The target is an archaeal mannose-1-phosphate guanylyltransferase, RfbM, or possibly one domain of it. Its site consists mostly of loops, where hydrophobic side chains lie among acidic ones.

Target sequence: MSLVRRDSEVGREQAAGARKTYIQWLIDRRDGAPNFELRKFTLEPGGEIPAHLHPDIEHEQYVLRGEYTITLDGKPYKVGPGTAIFIPANTVHSYRNDGDEPAEFLCIIPRREKYGVVWVEEERGSR

Starting binder, an antibody Fv: VH: EVQLVQSGAEVKKPGESLKISCKGSGYKSKRPSIGWVRQMPGKGLEWMGMIFIEESYTRYSPSFQGQVTISADKSITTAYLQWSSLKASDTAMYYCARVFFLDGQFVVDPWGQGTLVTVSS VL: DIVMTQTPLSSPVTLGQPASISCRSSQSLLSNNGSSSLSWLQQRPGQPPRLLIYKASSRFSGVPDRFSGSGAGTDFTLKISRVEAEDVGVYYCMQASNLSATFGGGTKVEIK

This is the structural model for those sequences.
């Protein structure tokens, strides 16, 4: 069944494993979506999602508001509104908002029966 | 310093079950990951799979999918490798190794001392 | 799966002389961060492997500077500038894309 809703109608949850970071499941399986789930993330100032990967899911993301750093396989990118981001499966990624304003992005994932989130033990090499 | 201590050598007959262990200590992180590697006598290294202990999430090499079971007990930071029915071709040295992300890539260090499994009829 | 091919299979060397080991991958190991995700391991006789080099050219902690790695993409080299008695063993290249490692076949370094 089709639907139209504002994101203000969708409850905001703490994103699992993250700090000062919230997720809204805008359209997902509970709405009957068969292939994809659409999520909105909010990174408050100081928000962080630590390094992790998903073995079986890619992410397509689009920045709506604010600026933040996304790190992909150890390489940081500072991103802002209008930026599209593709994250293949098995890519280690992390997010941090070092600014003083909230940042927001959309995230589309394929629907899976189970989502694997693998939090990655991360170290920096000695020089 | 991270250390991995494996269970002792095993001598088994075909058809018997076996579960060997890899106990870790000295982790700075609460999210350790352990890989398992086979080395057949006189041969090179073969990746079997790995486990993220906290999530109990396992990944198997395609060649080993359905052939072994990788599991863990997070309360004692121990990973396991298990066979339901051993074959003579399972005779090998089995290593566990810590898997972690170092400067943008997954690496394996340190390794356990190895567990020699001998399966003979 | 990514196939890793090492040459030579055996490298007998005189003490104090250099050794050079090659590794080729069937696919590029270049990652998003611009480095190549290639490790070198050393397995001394009767011992487990240990990490020597990661990111193709970065020495792991505690590894002597006589070990160096080079190369990018699909072609990689491990060099030992002056082989010592303790360097005897088998050396493996390794990649770990998609949480599924593959190893080269190994190169045995021995003193002649």

Numbering is sequential along each chain. Binder residues carry the label VH or VL, and unlabelled residues are the target's. All structures and effects on binding are a model's predictions, not measurements.

At the start, the VH loops follow the target from V118 to G125, with CDR-H3 pairing backbone to backbone with E121 and E123. VL reaches L53, D73 and K75. Each mutant is made from the running best, initially this design.

With VH F100R, the binder is predicted to bind less readily. The original phenylalanine, in CDR-H3, lies against E121 and E123. Arginine would seem to suit these acids, but the mutant cannot be placed reliably on the target, so contacts do not explain the loss.

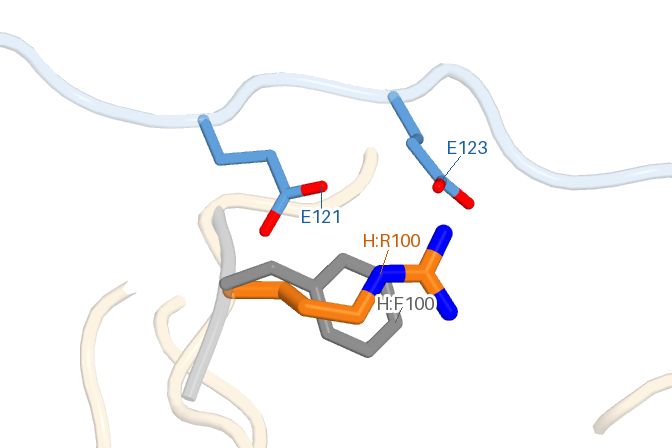
VH F100R, overlaid on the earlier pose near E121 and E123, with the old side chain gray, the new one orange and target residues blue. Dashes in these pictures mark polar contacts in a single prediction; the text goes by what most predictions agree on, which may be fewer bonds.

VH R31Q greatly impairs predicted binding. The CDR-H1 arginine rests against W119, whereas the mutant's binding geometry is uncertain. A shorter, polar glutamine may offer the indole ring too little surface.

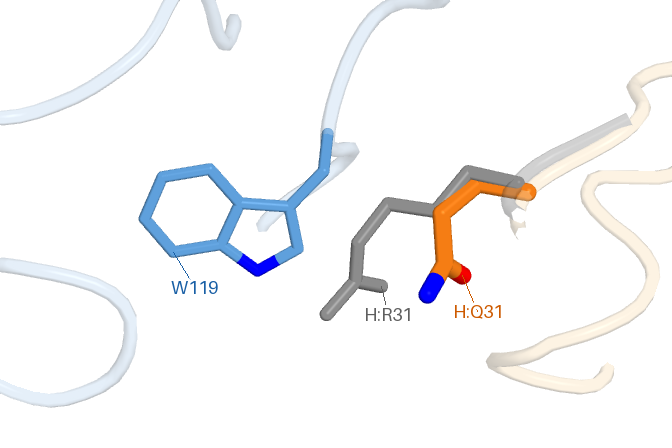
VH R31Q, overlaid on the earlier pose beside W119.

Judged against the running best, VH R31F has a firmer modelled hold and is carried forward. Phenylalanine meets W119 just as arginine does. The gain presumably comes from the character of that contact, since a nonpolar side chain can lie against tryptophan without the cost of stripping water from a charge.

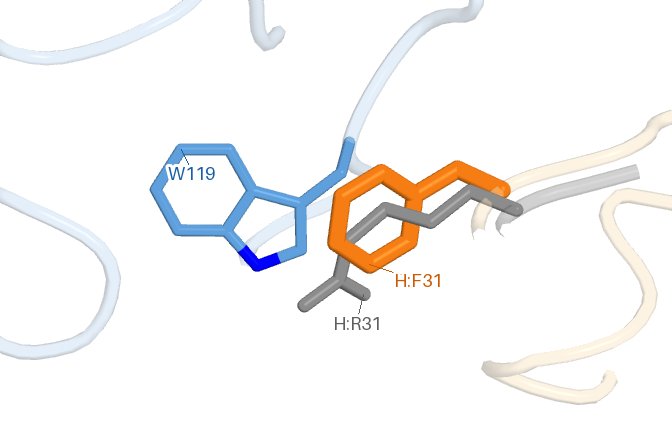
VH R31F beside W119.

Introduced together, VH Y57V/VL S37R/VL A96F improve the computed affinity, and this mutant becomes the running best. In CDR-H2, valine keeps the tyrosine's contact with V118 but gives up P55. In CDR-L1, arginine forms a salt bridge with D73, where serine has no steady partner. Neither residue at VL 96, in CDR-L3, makes a lasting contact.

The interface also shifts elsewhere. VH R59 gains a salt bridge to D56, VH K30 hydrogen-bonds to the W119 backbone, and VH S29 trades packing for a hydrogen bond at E121. Meanwhile VH F31 leaves W119 and VH R98 loses E121. The new charge pairs are a plausible source of the gain, but no single mutation can be credited.

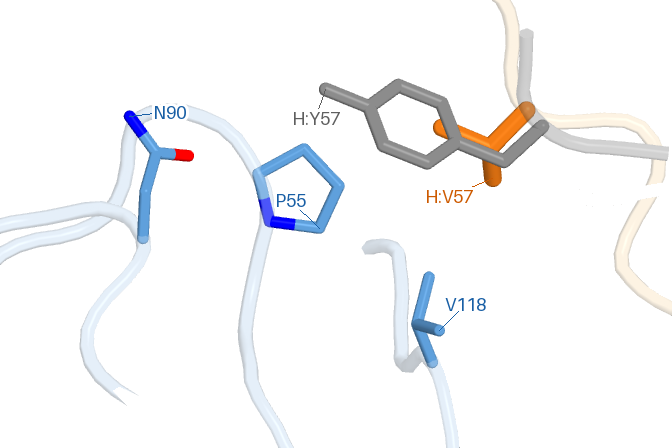
VH Y57V with P55, N90 and V118.

VH E55F/VH R59T/VL Y54F is expected to weaken the complex greatly. In CDR-H2, VH F55 lies against V118 and W119 but lacks the glutamate's hydrogen bond to the W119 backbone. VH T59 loses both the arginine's salt bridge to D56 and its hydrogen bond to N90. Framework position VL 54 only grazes G125 with either ring. Neighbouring contacts rearrange too, but the added hydrophobic surface apparently cannot repay the lost polar bonds.

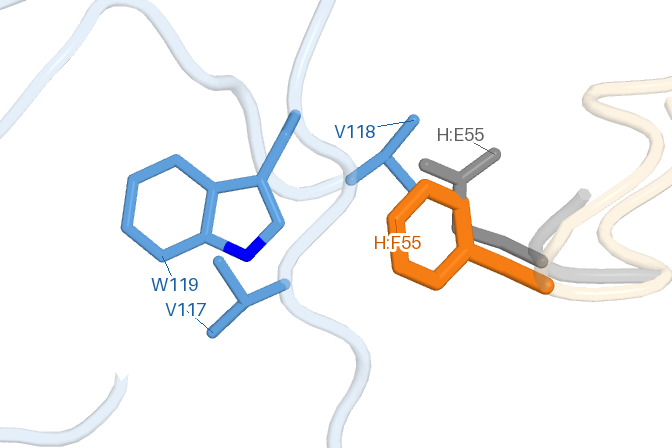
VH E55F with V117, V118 and W119.

With VH V57Y/F100R, the binder is predicted to bind more readily, and both mutations are kept. The restored tyrosine spans P55 and V118, while valine reaches only V118. VH R100 turns the phenylalanine's packing against E123 into a salt bridge. Hydrogen bonds from VH K30 to W119 and from VH R59 to N90 are lost.

The same arginine fares worse in the starting design. Its effect may depend on the mutations accumulated since, or the tyrosine may supply the gain; this pair does not separate the two.

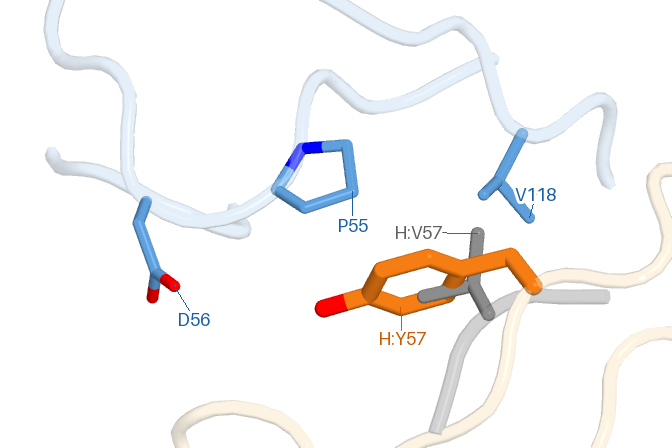
VH V57Y with P55, D56 and V118.

VH G104R severely impairs modelled binding. The CDR-H3 glycine only brushes D73 and G74. Arginine presses against G74 and forms a salt bridge with E122, but also brings its charge close to R124. Repulsion, or the loss of glycine's backbone freedom, probably outweighs the new bridge.

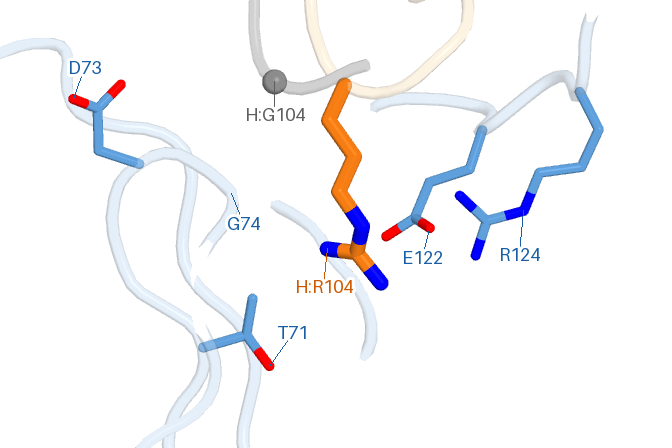
VH G104R among T71, D73, G74, E122 and R124.

Against the running best, the predicted hold of VH Y57V/VL N33D is neither firmer nor looser, and the mutant is not kept. Valine again gives up P55. In CDR-L1, aspartate stays against K75 but loses the asparagine's hydrogen bond to the D73 backbone. Either these contacts matter little, or a negative charge near K75 offsets their loss.

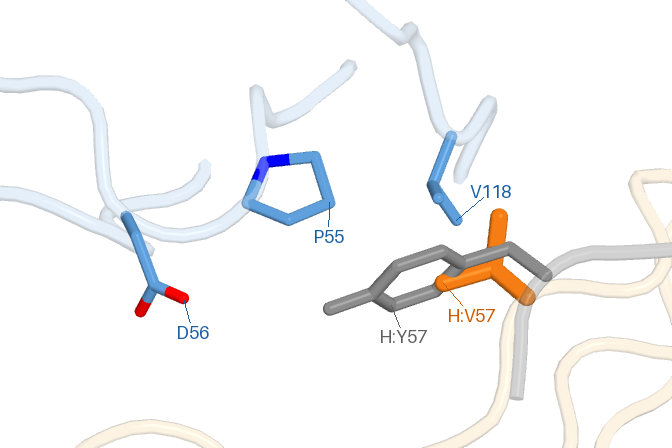
VH Y57V with P55, D56 and V118.

Introduced into the binder, VH F31K/L102N leaves the computed affinity badly compromised. Lysine still lies against W119, as the phenylalanine does in the running best. In CDR-H3, asparagine keeps the leucine's contact with R124, loses E123 and adds a hydrogen bond to the G125 backbone. VL F60 and VL S61 also reach S126. Both mutations exchange nonpolar surface for groups that are costly to take out of water, which may explain the loss, though their shares are unknown.

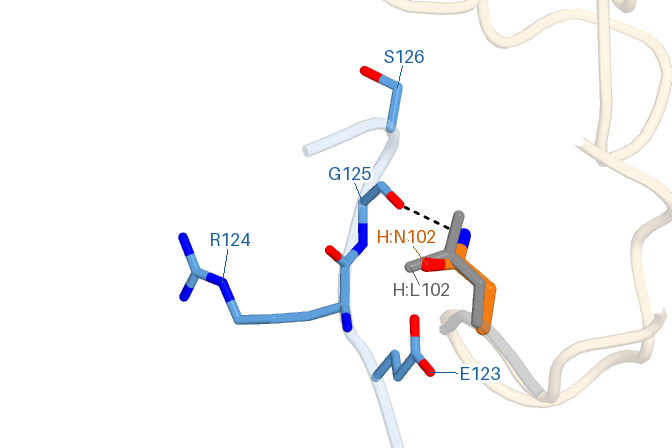
VH L102N beside E123, R124, G125 and S126.

VH R59H is expected to weaken the complex. The arginine's salt bridge to D56 disappears, and histidine, shorter and mostly uncharged, finds no steady partner. Because the mutation comes alone, it is good evidence that this position benefits from a long, positive side chain.

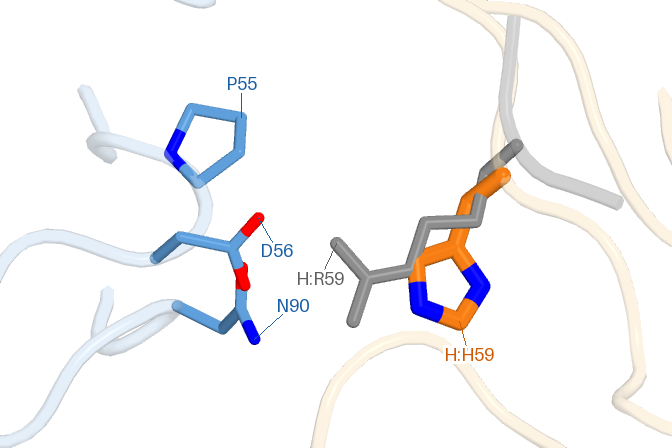
VH R59H with P55, D56 and N90.

Carrying VH F101W/VL S31K, the binder is predicted to bind far less readily. Tryptophan retains the CDR-H3 phenylalanine's contacts with D73, V92, V120 and E122, along with the backbone bond to E123. In CDR-L1, lysine settles against D73, which serine scarcely reaches, and VL R37 loses its salt bridge to that residue. Either larger side chain could be crowding the space around D73.

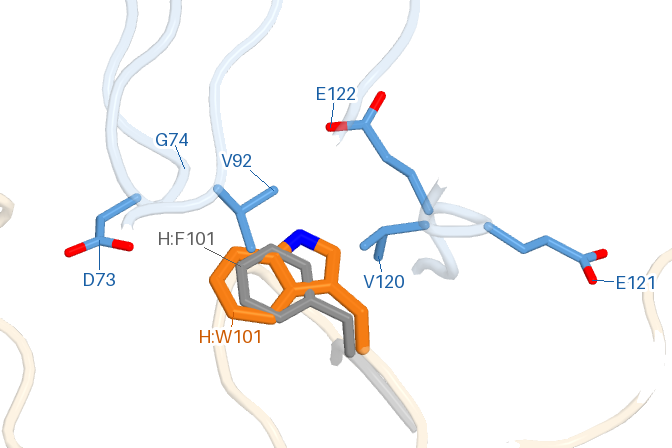
VH F101W among D73, G74, V92, V120, E121 and E122.

VH F31L leaves predicted binding about where it is, so the phenylalanine stays. Leucine makes no steady contact with W119, but neighbouring VH K30 now lies against that residue and hydrogen-bonds to its backbone. An aromatic ring seems dispensable here, perhaps because the neighbour compensates.

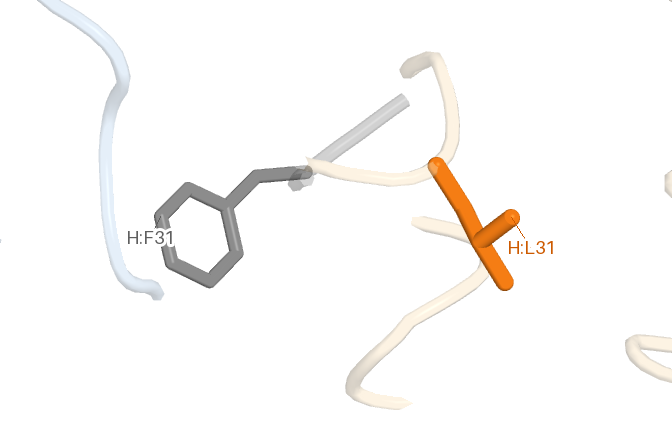
VH F31L, with the earlier binder overlaid on the new pose and no target residue near enough to draw.

Compared with the running best, VH R59D/VH R98K/VL S31T has a looser modelled hold. Aspartate forfeits the salt bridge to D56, whose charge it shares. Lysine, at the base of CDR-H3, fails to keep the arginine's bridge to E123, suggesting that reach and shape matter as well as charge. Threonine loses the serine's glancing contact with D73, and VL N33 loses its hydrogen bond there. The cost cannot be divided among the three.

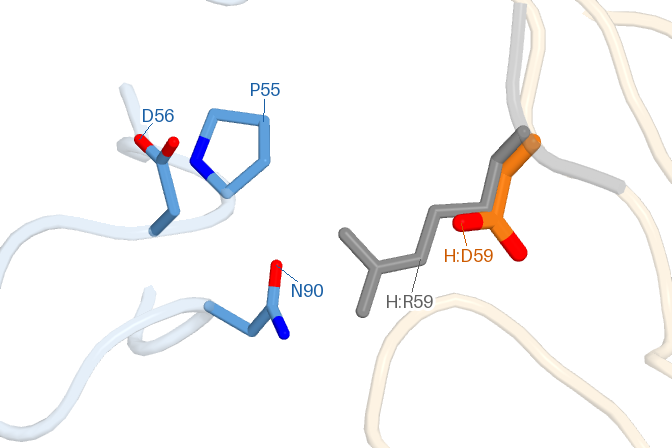
VH R59D with P55, D56 and N90.

Introduced together, VH F101R/D103R sharply lower the predicted affinity. VH R101 forms salt bridges with D73 and E122, yet sits against the nonpolar V92 and V120. VH R103 trades the aspartate's hydrogen bond to the G125 backbone for one to the backbone of R124, itself a positive residue. Backbone pairing with E123 survives, but VH Y57 loses V118, VH L102 loses R124 and VL N33 loses K75. Burying charge against valines and loosening the surrounding packing probably cost more than the bridges return.

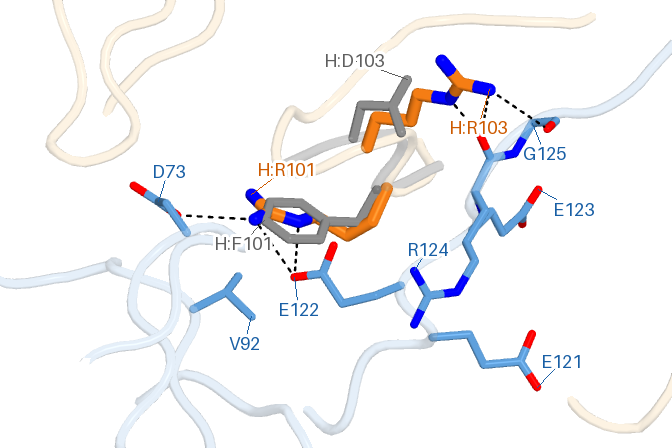
VH F101R/D103R with D73, V92 and the stretch from E121 to G125.

VH Y57I/F101I/F106M is expected to weaken the complex greatly. VH I57 only skims P55 and V118, which tyrosine covers. VH I101 keeps V120 and E122 but loses D73 and V92. In CDR-H3, VH M106 hardly reaches L53, whereas phenylalanine rests on both L53 and V92. Hydrophobicity alone seems unable to replace the breadth of these three rings taken together.

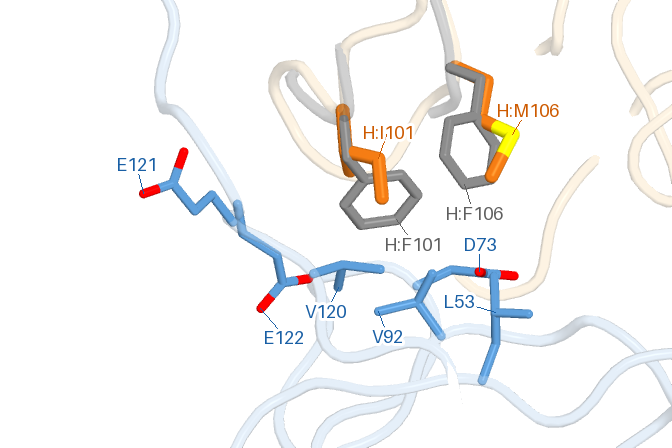
VH F101I/F106M with L53, D73, V92, V120, E121 and E122.

The best design overall is VH R31F/VH F100R/VL S37R/VL A96F, which is predicted to bind far better than the start.

Its sequence: VH: EVQLVQSGAEVKKPGESLKISCKGSGYKSKFPSIGWVRQMPGKGLEWMGMIFIEESYTRYSPSFQGQVTISADKSITTAYLQWSSLKASDTAMYYCARVRFLDGQFVVDPWGQGTLVTVSS VL: DIVMTQTPLSSPVTLGQPASISCRSSQSLLSNNGSSRLSWLQQRPGQPPRLLIYKASSRFSGVPDRFSGSGAGTDFTLKISRVEAEDVGVYYCMQFSNLSATFGGGTKVEIK

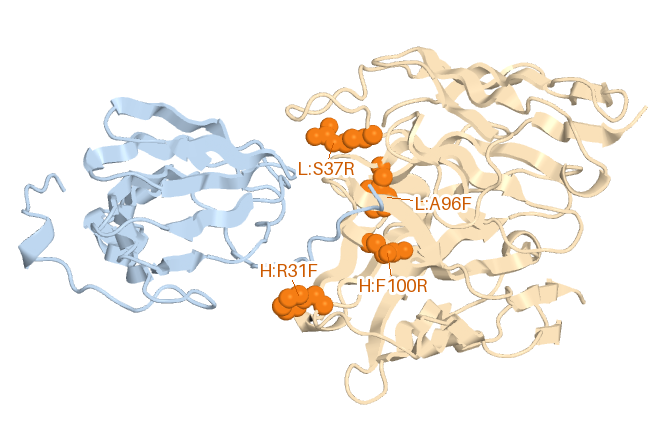
The whole final complex, with the target pale blue, the binder pale orange and side chains that differ from the start as orange spheres.

For this target, the predictions favor a CDR-H3 that pairs with the E123 backbone through VH F101 and VH D103 and covers L53, V92 and V120 with the rings of VH F101 and VH F106. They favor leucine at VH 102, glycine at VH 104 and a nonpolar residue at VH 31, near W119. In CDR-H2, VH E55 supplies a hydrogen bond to the W119 backbone, while VH 57 appears to accept tyrosine or valine against V118.

Around this core, the favored design places arginines opposite acids: VH R59 at D56, VL R37 at D73, and VH R98 and VH R100 at E123. Only VH R59 is supported by a single mutation, and VH R100 is unfavorable alone in the starting design. The predictions argue against adding positive charge indiscriminately, especially beside R124 or over the valines, and against crowding D73 or shortening the side chains that form the existing salt bridges.